Side-chain requirements for a nanobody against a PPOX class F420-dependent oxidoreductase

The target is a PPOX class F420-dependent oxidoreductase with the sequence: MSNQPAFQNLNGHQYMALTTYRRSGAGVPTAVWFAQEGDRLFIVTADGSGKVKRIRNNAGVHVAPSDARGRVLGAEAAGAARVLPPAEATHADACLTRKYGFQKRVFDLMGRLSRSKRVVLEVAPASSQ

The starting nanobody, numbered sequentially along its chain, is: QVQLVESGGGSVQAGGSLRLSCAASGTIRSLAVVGWFRQAPGKEREGVAALLIRKGITYYADSVKGRFTVSLDNAKNTVYLQMNSLKPEDTALYYCAAMRRSEFEEVSEQQFQYWGQGTQVTVSA

The predicted pose of the binder on its target:
Amino acid sequence: MSNQPAFQNLNGHQYMALTTYRRSGAGVPTAVWFAQEGDRLFIVTADGSGKVKRIRNNAGVHVAPSDARGRVLGAEAAGAARVLPPAEATHADACLTRKYGFQKRVFDLMGRLSRSKRVVLEVAPASSQ
Amino acid sequence: QVQLVESGGGSVQAGGSLRLSCAASGTIRSLAVVGWFRQAPGKEREGVAALLIRKGITYYADSVKGRFTVSLDNAKNTVYLQMNSLKPEDTALYYCAAMRRSEFEEVSEQQFQYWGQGTQVTVSA
């Protein structure tokens, strides 16, 4: 009965709704790509995005499987998010490339040609109470 | 909402050429990327080529690199896929797809939102 991997609610799904929180406590859901490895989720997004700003202020998040538009398709799970330092980001980015293939490679090319900075987020299981 | 309509499919012998067209209902320059995808019977849909509209930069799947060329005709508001040296393995339903320009926090920043209905390409031995 040892550990099952976290975030089994996301198994087999292409997208998730990642809910991040304002200082007020209001949740802001966004649909994102994610790659799952062990107990961790990896997300690539723009450094200037509101989700990144919210995570830097409040690491608590919720994740639920969704369609591409963010309509929730299953159970929600709590997590803790952080922005990965560059040393950890390369492996996490490779996980995303393995899952999303051609579309991810196009997305990466767009990022290299733009002035916007991209970051990789990691979501870990929420700490025990 | 942008509508995409493919045309130019057909049957051709191996070694032949076809040019597919993707006409858009809105201005193609307002899109970030136009891509071509294909799906053979019983297989998963796969990406073939992409054109980053603003920079004019192209990207190709390894299986078609050197044989296929994607281009834009601004005057006709149309993206083309020129397919040369066609092989039976290129037989598939070909889709045009587009990614719109997005701002931070938009759901669509990471995916193609608009898809055509497809045009059939059949390459006989």

All structures and effects described here come from comparing computational predictions, and none has been measured.

The first round tests Leu52Glu in the binder's CDR2, and the prediction is a probable wash. Leucine lies against Leu109 and Met110 on a target helix, whereas glutamate meets the target's Leu113. The binder's Ile57 and Phe104 take over the vacated contacts, which may explain why the change costs nothing overall. The starting sequence remains the working design.

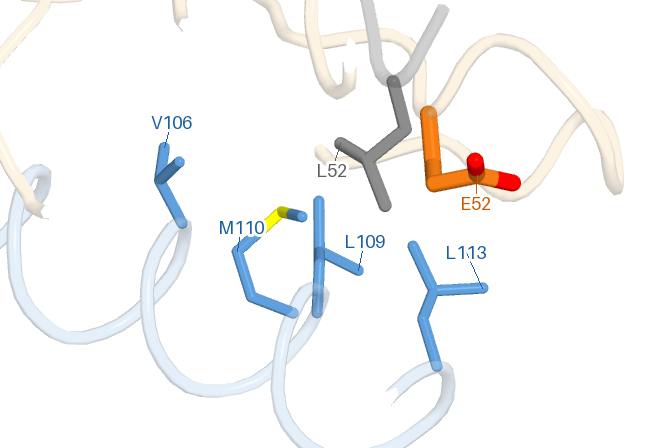
Leu52Glu, with the old side chain in gray, the new one in orange, and target residues Val106, Leu109, Met110 and Leu113 in blue. Dashes in these pictures mark polar contacts in a single prediction; the description keeps to bonds found in a majority of the models.

Under the CDR3 variant Val107Phe/Phe112Trp, interaction with the target is predicted to be unaffected. Binder position 107 trades the target's Ala31 and Ala68 for a largely aromatic patch including Trp33, Tyr100 and Phe107. Position 112 goes from packing against the target's Gln103 to hydrogen bonding with it, while the binder's Gln111 loses its hydrogen bond to target Tyr15. Gains and losses apparently cancel, and neither mutation is kept.

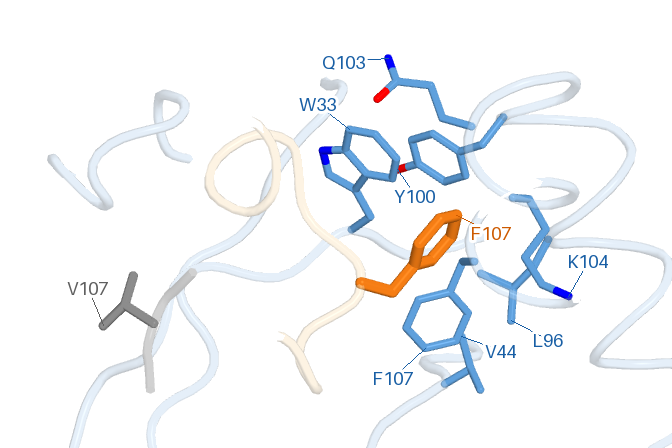
Val107Phe among target residues including Trp33, Tyr100 and Phe107, with the old binder laid onto the new pose.

Judged against the working design, the Tyr59Trp variant's modelled hold on the target is far looser. The CDR2 tyrosine rests on the target's helical residues Phe102 and Arg105, but with tryptophan the binder cannot be placed reliably. The larger ring may not fit, although there are no dependable contacts to confirm this. Tyrosine stays.

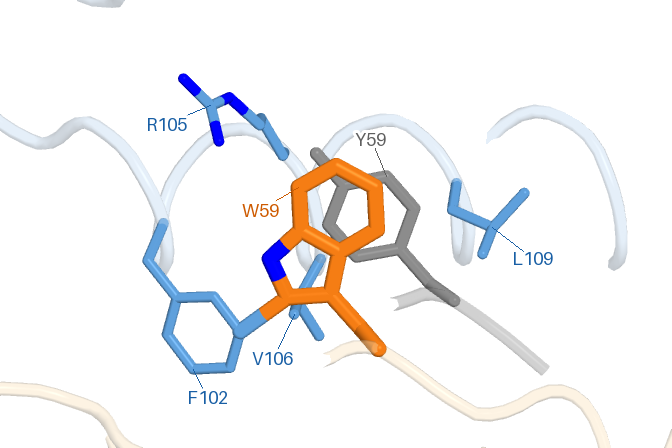
Tyr59Trp beside target residues Phe102, Arg105, Val106 and Leu109.

For Tyr59Leu, the computed result is essentially unchanged binding. Leucine keeps the target's Phe102 and reaches Val106 and Leu109, while the target's Arg105 gains a hydrogen bond to the backbone of binder Tyr60. An aliphatic group thus seems to cover this hydrophobic face about as well as tyrosine, and the working design stands.

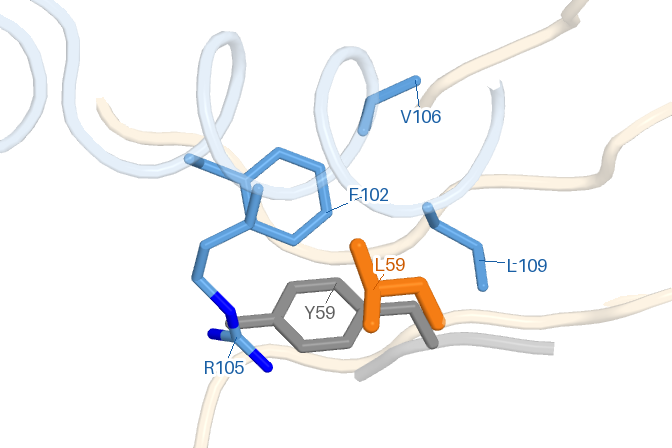
Tyr59Leu beside target residues Phe102, Arg105, Val106 and Leu109.

Gln110Ile, in CDR3, is modelled as a probable impairment. Glutamine hydrogen bonds to the target backbone at Trp33 and Val44 and lies against the target's Trp33 and Phe107. Isoleucine retains only Phe107. It plausibly gives up the polar anchoring without adding packing of its own in return, and the mutation is dropped.

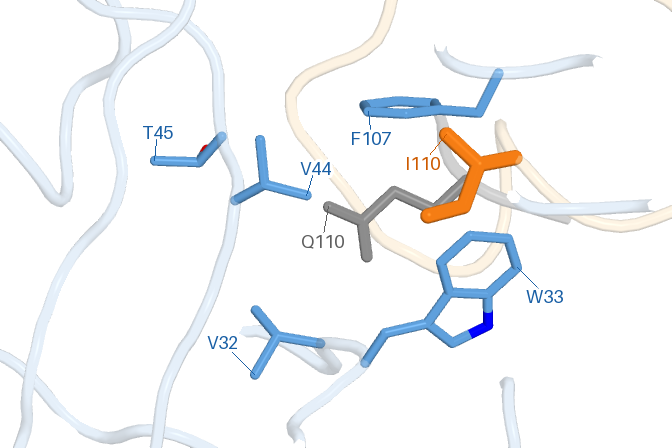
Gln110Ile with target residues including Trp33, Val44 and Phe107.

With Val33Pro in CDR1, interaction with the target is expected to be disfavoured. Both residues touch the target's Val106 and Met110, so the contacts do not explain the result. Proline's constrained backbone and missing amide hydrogen may suit this part of the nanobody poorly. Valine is retained.

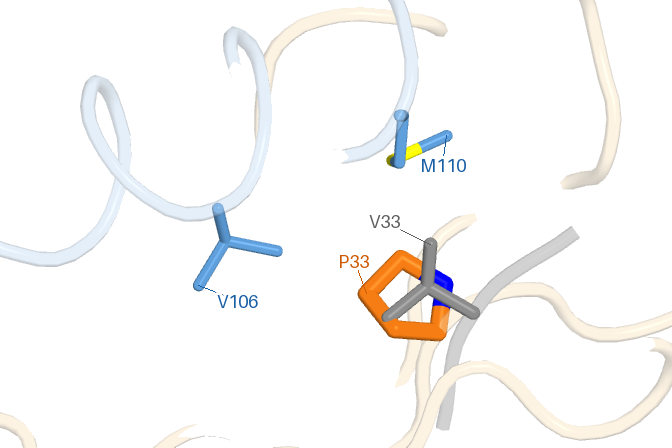
Val33Pro next to target residues Val106 and Met110.

Relative to the working design, the predicted hold of Phe104Ile is neither firmer nor looser. Neither side chain at this CDR3 position makes a lasting contact with the target in these models, which probably accounts for the indifference. The mutation is not carried forward.

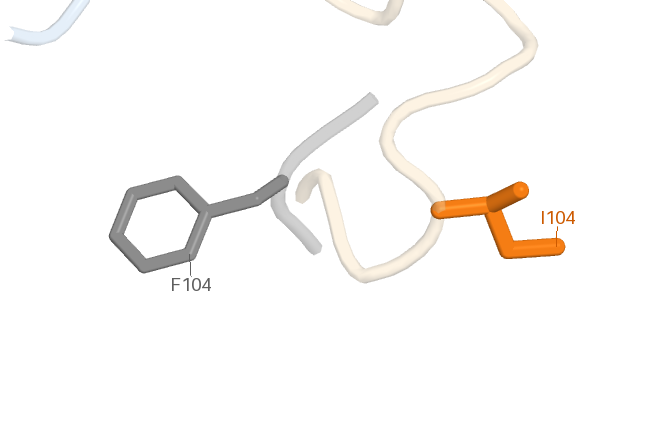
Phe104Ile, with the old binder laid onto the new pose and no target residue near enough to be drawn.

The computed result for Lys55Tyr/Glu109Tyr is improved binding. In CDR2, Lys55 only grazes the target's Leu113, whereas Tyr55 settles against it. In CDR3, Glu109 hardly reaches the target's Phe107, whereas Tyr109 lies among target Tyr15, Ala31 and Trp33 and hydrogen bonds to the backbone of Ala68. The pose shifts, and the binder's Met99 and Gln111 lose their respective links to target Met110 and Tyr15. Aromatic rings probably suit these largely nonpolar patches better than charges do, but neither mutation can be credited alone. Both enter the working design.

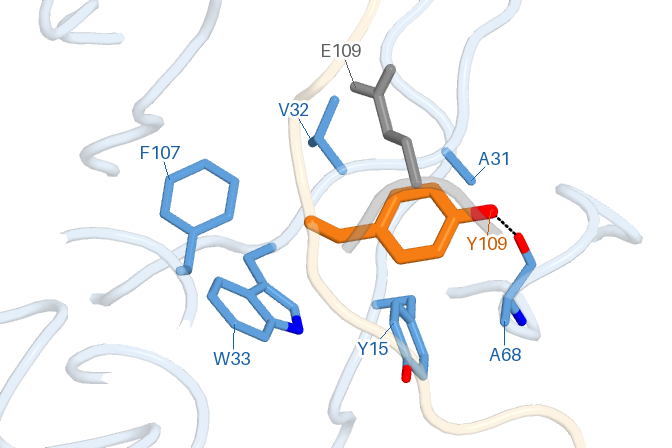
Glu109Tyr among target residues including Tyr15, Ala31, Trp33 and Ala68, with the old binder laid onto the new pose.

Gln110Leu comes out of the prediction as a probable improvement. In the shifted pose, glutamine still touches the target's Trp33 and Phe107 but no longer makes its backbone hydrogen bonds. Leucine keeps both aromatic partners and adds the target's Gln103 and Val106, so it seems to extend the packing with no polar bond to forfeit. The contrast with isoleucine could reflect the different pose, the different branching, or both. Leu110 is adopted.

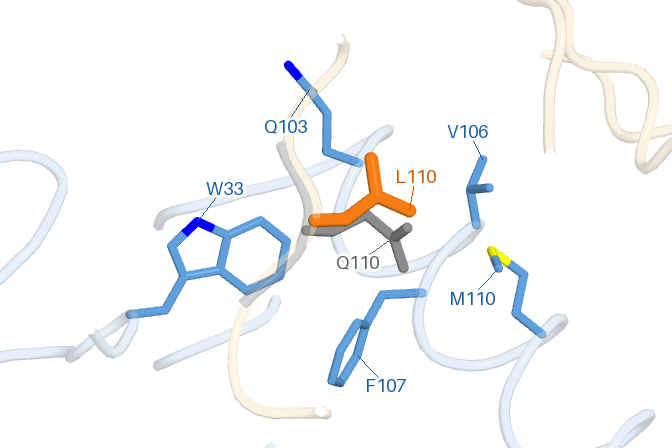
Gln110Leu with target residues Trp33, Gln103, Val106, Phe107 and Met110.

Under the CDR2 variant Ala50Leu, interaction is predicted to be strongly disfavoured. Leucine meets the same target residues as alanine, Phe102 and Val106, but the binder's framework residue Phe37 loses Phe102 while its Ala61 gains it. This suggests a tight space in which extra bulk disturbs the seating of the target helix. Alanine stays.

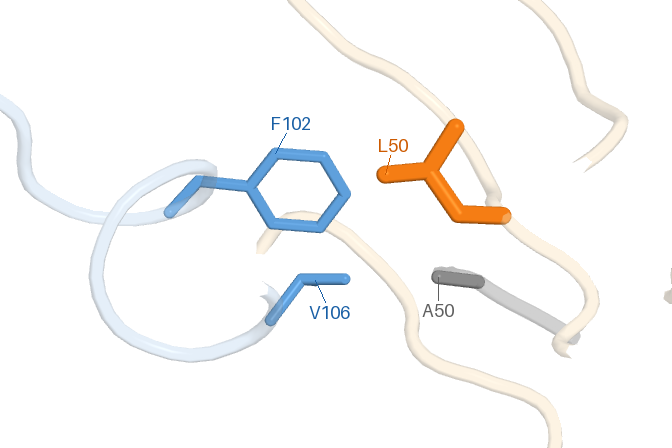
Ala50Leu against target residues Phe102 and Val106.

Compared with the working design, Ser108Asp has a firmer modelled hold. The CDR3 serine touches the target's Val32, pairs backbone to backbone with Trp33, and hydrogen bonds to Thr45 and Lys51. Aspartate gives up Val32 and Trp33, but keeps the Thr45 bond, adds one to the backbone of Ala46 and forms a salt bridge with Lys51. A carboxylate appears well matched to these donors and their positive charge. Elsewhere, among other adjustments, the binder's Phe104 comes to rest on target Phe107 and Met110. Asp108 joins the working design.

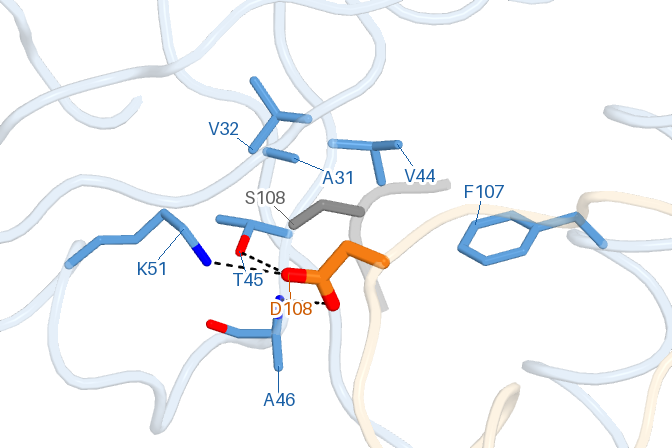
Ser108Asp with target residues including Thr45, Ala46 and Lys51.

For Ile57Val in CDR2, the prediction is that binding is unaffected. Valine preserves the contact with the target's Leu113 and also touches its Leu109, so either branched hydrophobic residue seems adequate. The working design keeps isoleucine.

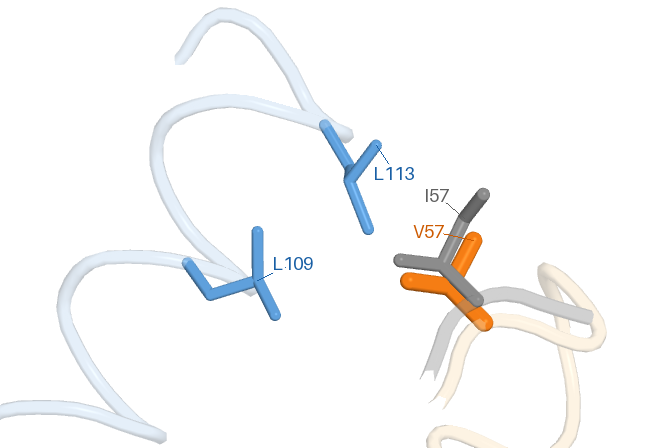
Ile57Val beside target residues Leu109 and Leu113.

Asp108Thr/Gln111Met is computed to be a probable impairment, and a large one. Threonine loses the bonds to the target's Thr45, Ala46 and Lys51 and merely brushes its Phe107. Binder position 111, previously at the fringe of target Tyr15 and Ala68, now lies on Trp33. Loss of the aspartate's polar network is the likeliest cause, although the methionine's share cannot be separated. Both mutations are discarded.

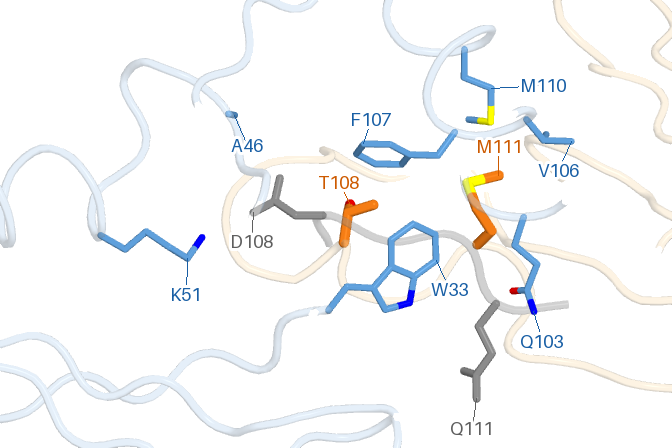
Asp108Thr/Gln111Met with target residues including Trp33, Ala46, Lys51 and Phe107.

With Tyr109His, interaction with the target is expected to be disfavoured. Histidine retains the target's Tyr15, Trp33 and Ala68, including the backbone hydrogen bond, but no longer reaches Ala31. The smaller, more polar ring probably fills this site less completely, and tyrosine is kept.

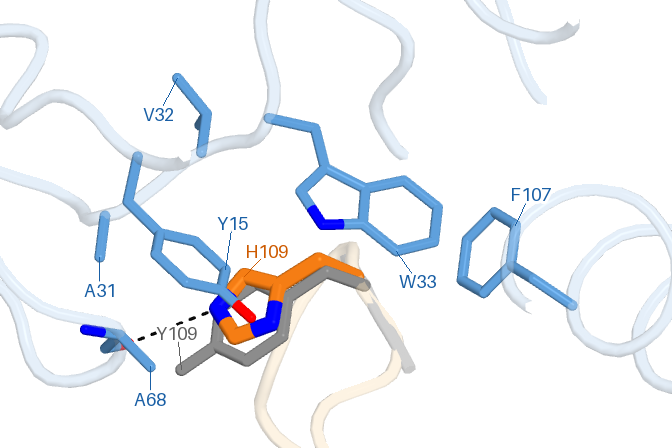
Tyr109His among target residues including Tyr15, Ala31, Trp33 and Ala68.

Judged against the working design, the predicted hold of Leu52Asn is looser. Asparagine keeps the target's Met110 but loses Leu109, and the binder's Tyr55 parts from target Ser114. Polarity alone is an unlikely explanation, since glutamate is tolerated here in the starting design. The difference may be that no neighbour forms a replacement contact with Leu109 this time. Leucine is retained.

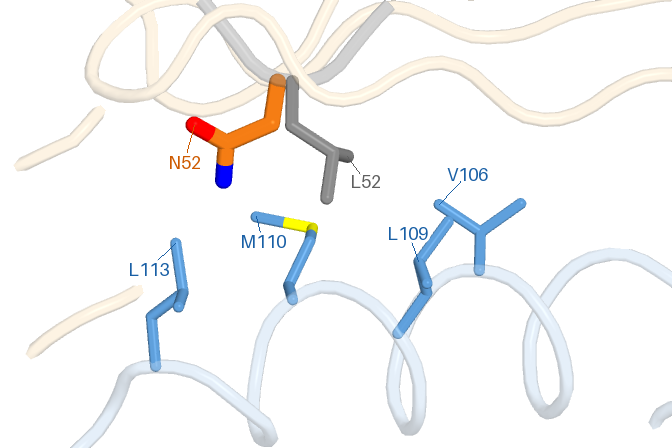
Leu52Asn beside target residues Val106, Leu109, Met110 and Leu113.

The best design overall carries Lys55Tyr/Ser108Asp/Glu109Tyr/Gln110Leu. Its interface is modelled with confidence, and it is predicted to bind far better than the starting nanobody.

Its sequence is: QVQLVESGGGSVQAGGSLRLSCAASGTIRSLAVVGWFRQAPGKEREGVAALLIRYGITYYADSVKGRFTVSLDNAKNTVYLQMNSLKPEDTALYYCAAMRRSEFEEVDYLQFQYWGQGTQVTVSA

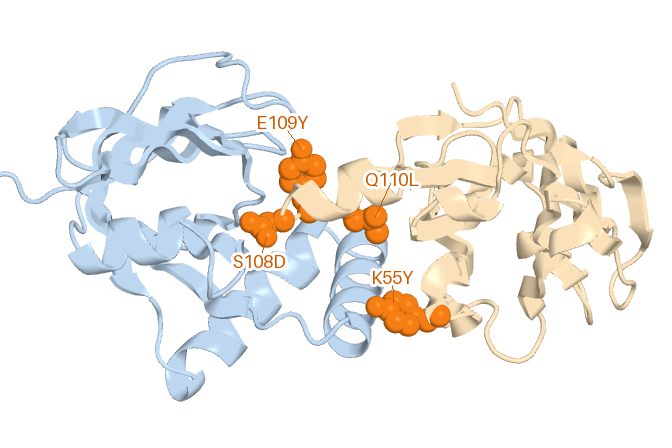
The final complex, with the target in pale blue, the binder in pale orange and the side chains that differ from the start as orange spheres.

The predictions favour a binder anchored by CDR3 positions 108 to 110. They prefer aspartate at 108, facing the target's Thr45, Ala46 backbone and Lys51; tyrosine at 109, among the target's Tyr15, Ala31, Trp33 and Ala68; and leucine at 110, bridging the target's Trp33 and the helix around Phe107. Along that helix, from Phe102 to Ser114, they favour a mostly hydrophobic binder surface made of framework Phe37, a small residue at 50, leucine at 52, isoleucine or valine at 57, and tyrosine or leucine at 59. The binder's Tyr55 completes this surface, though its own contribution is not isolated.

The models argue against added bulk at binder positions 50 and 59, proline at 33, asparagine at 52, histidine at 109, threonine at 108 together with methionine at 111, and, at least in the starting pose, isoleucine at 110. Overall, they favour nonpolar side chains sized to the space along the target helix, with a negative charge placed where the target offers both a lysine and hydrogen bond donors.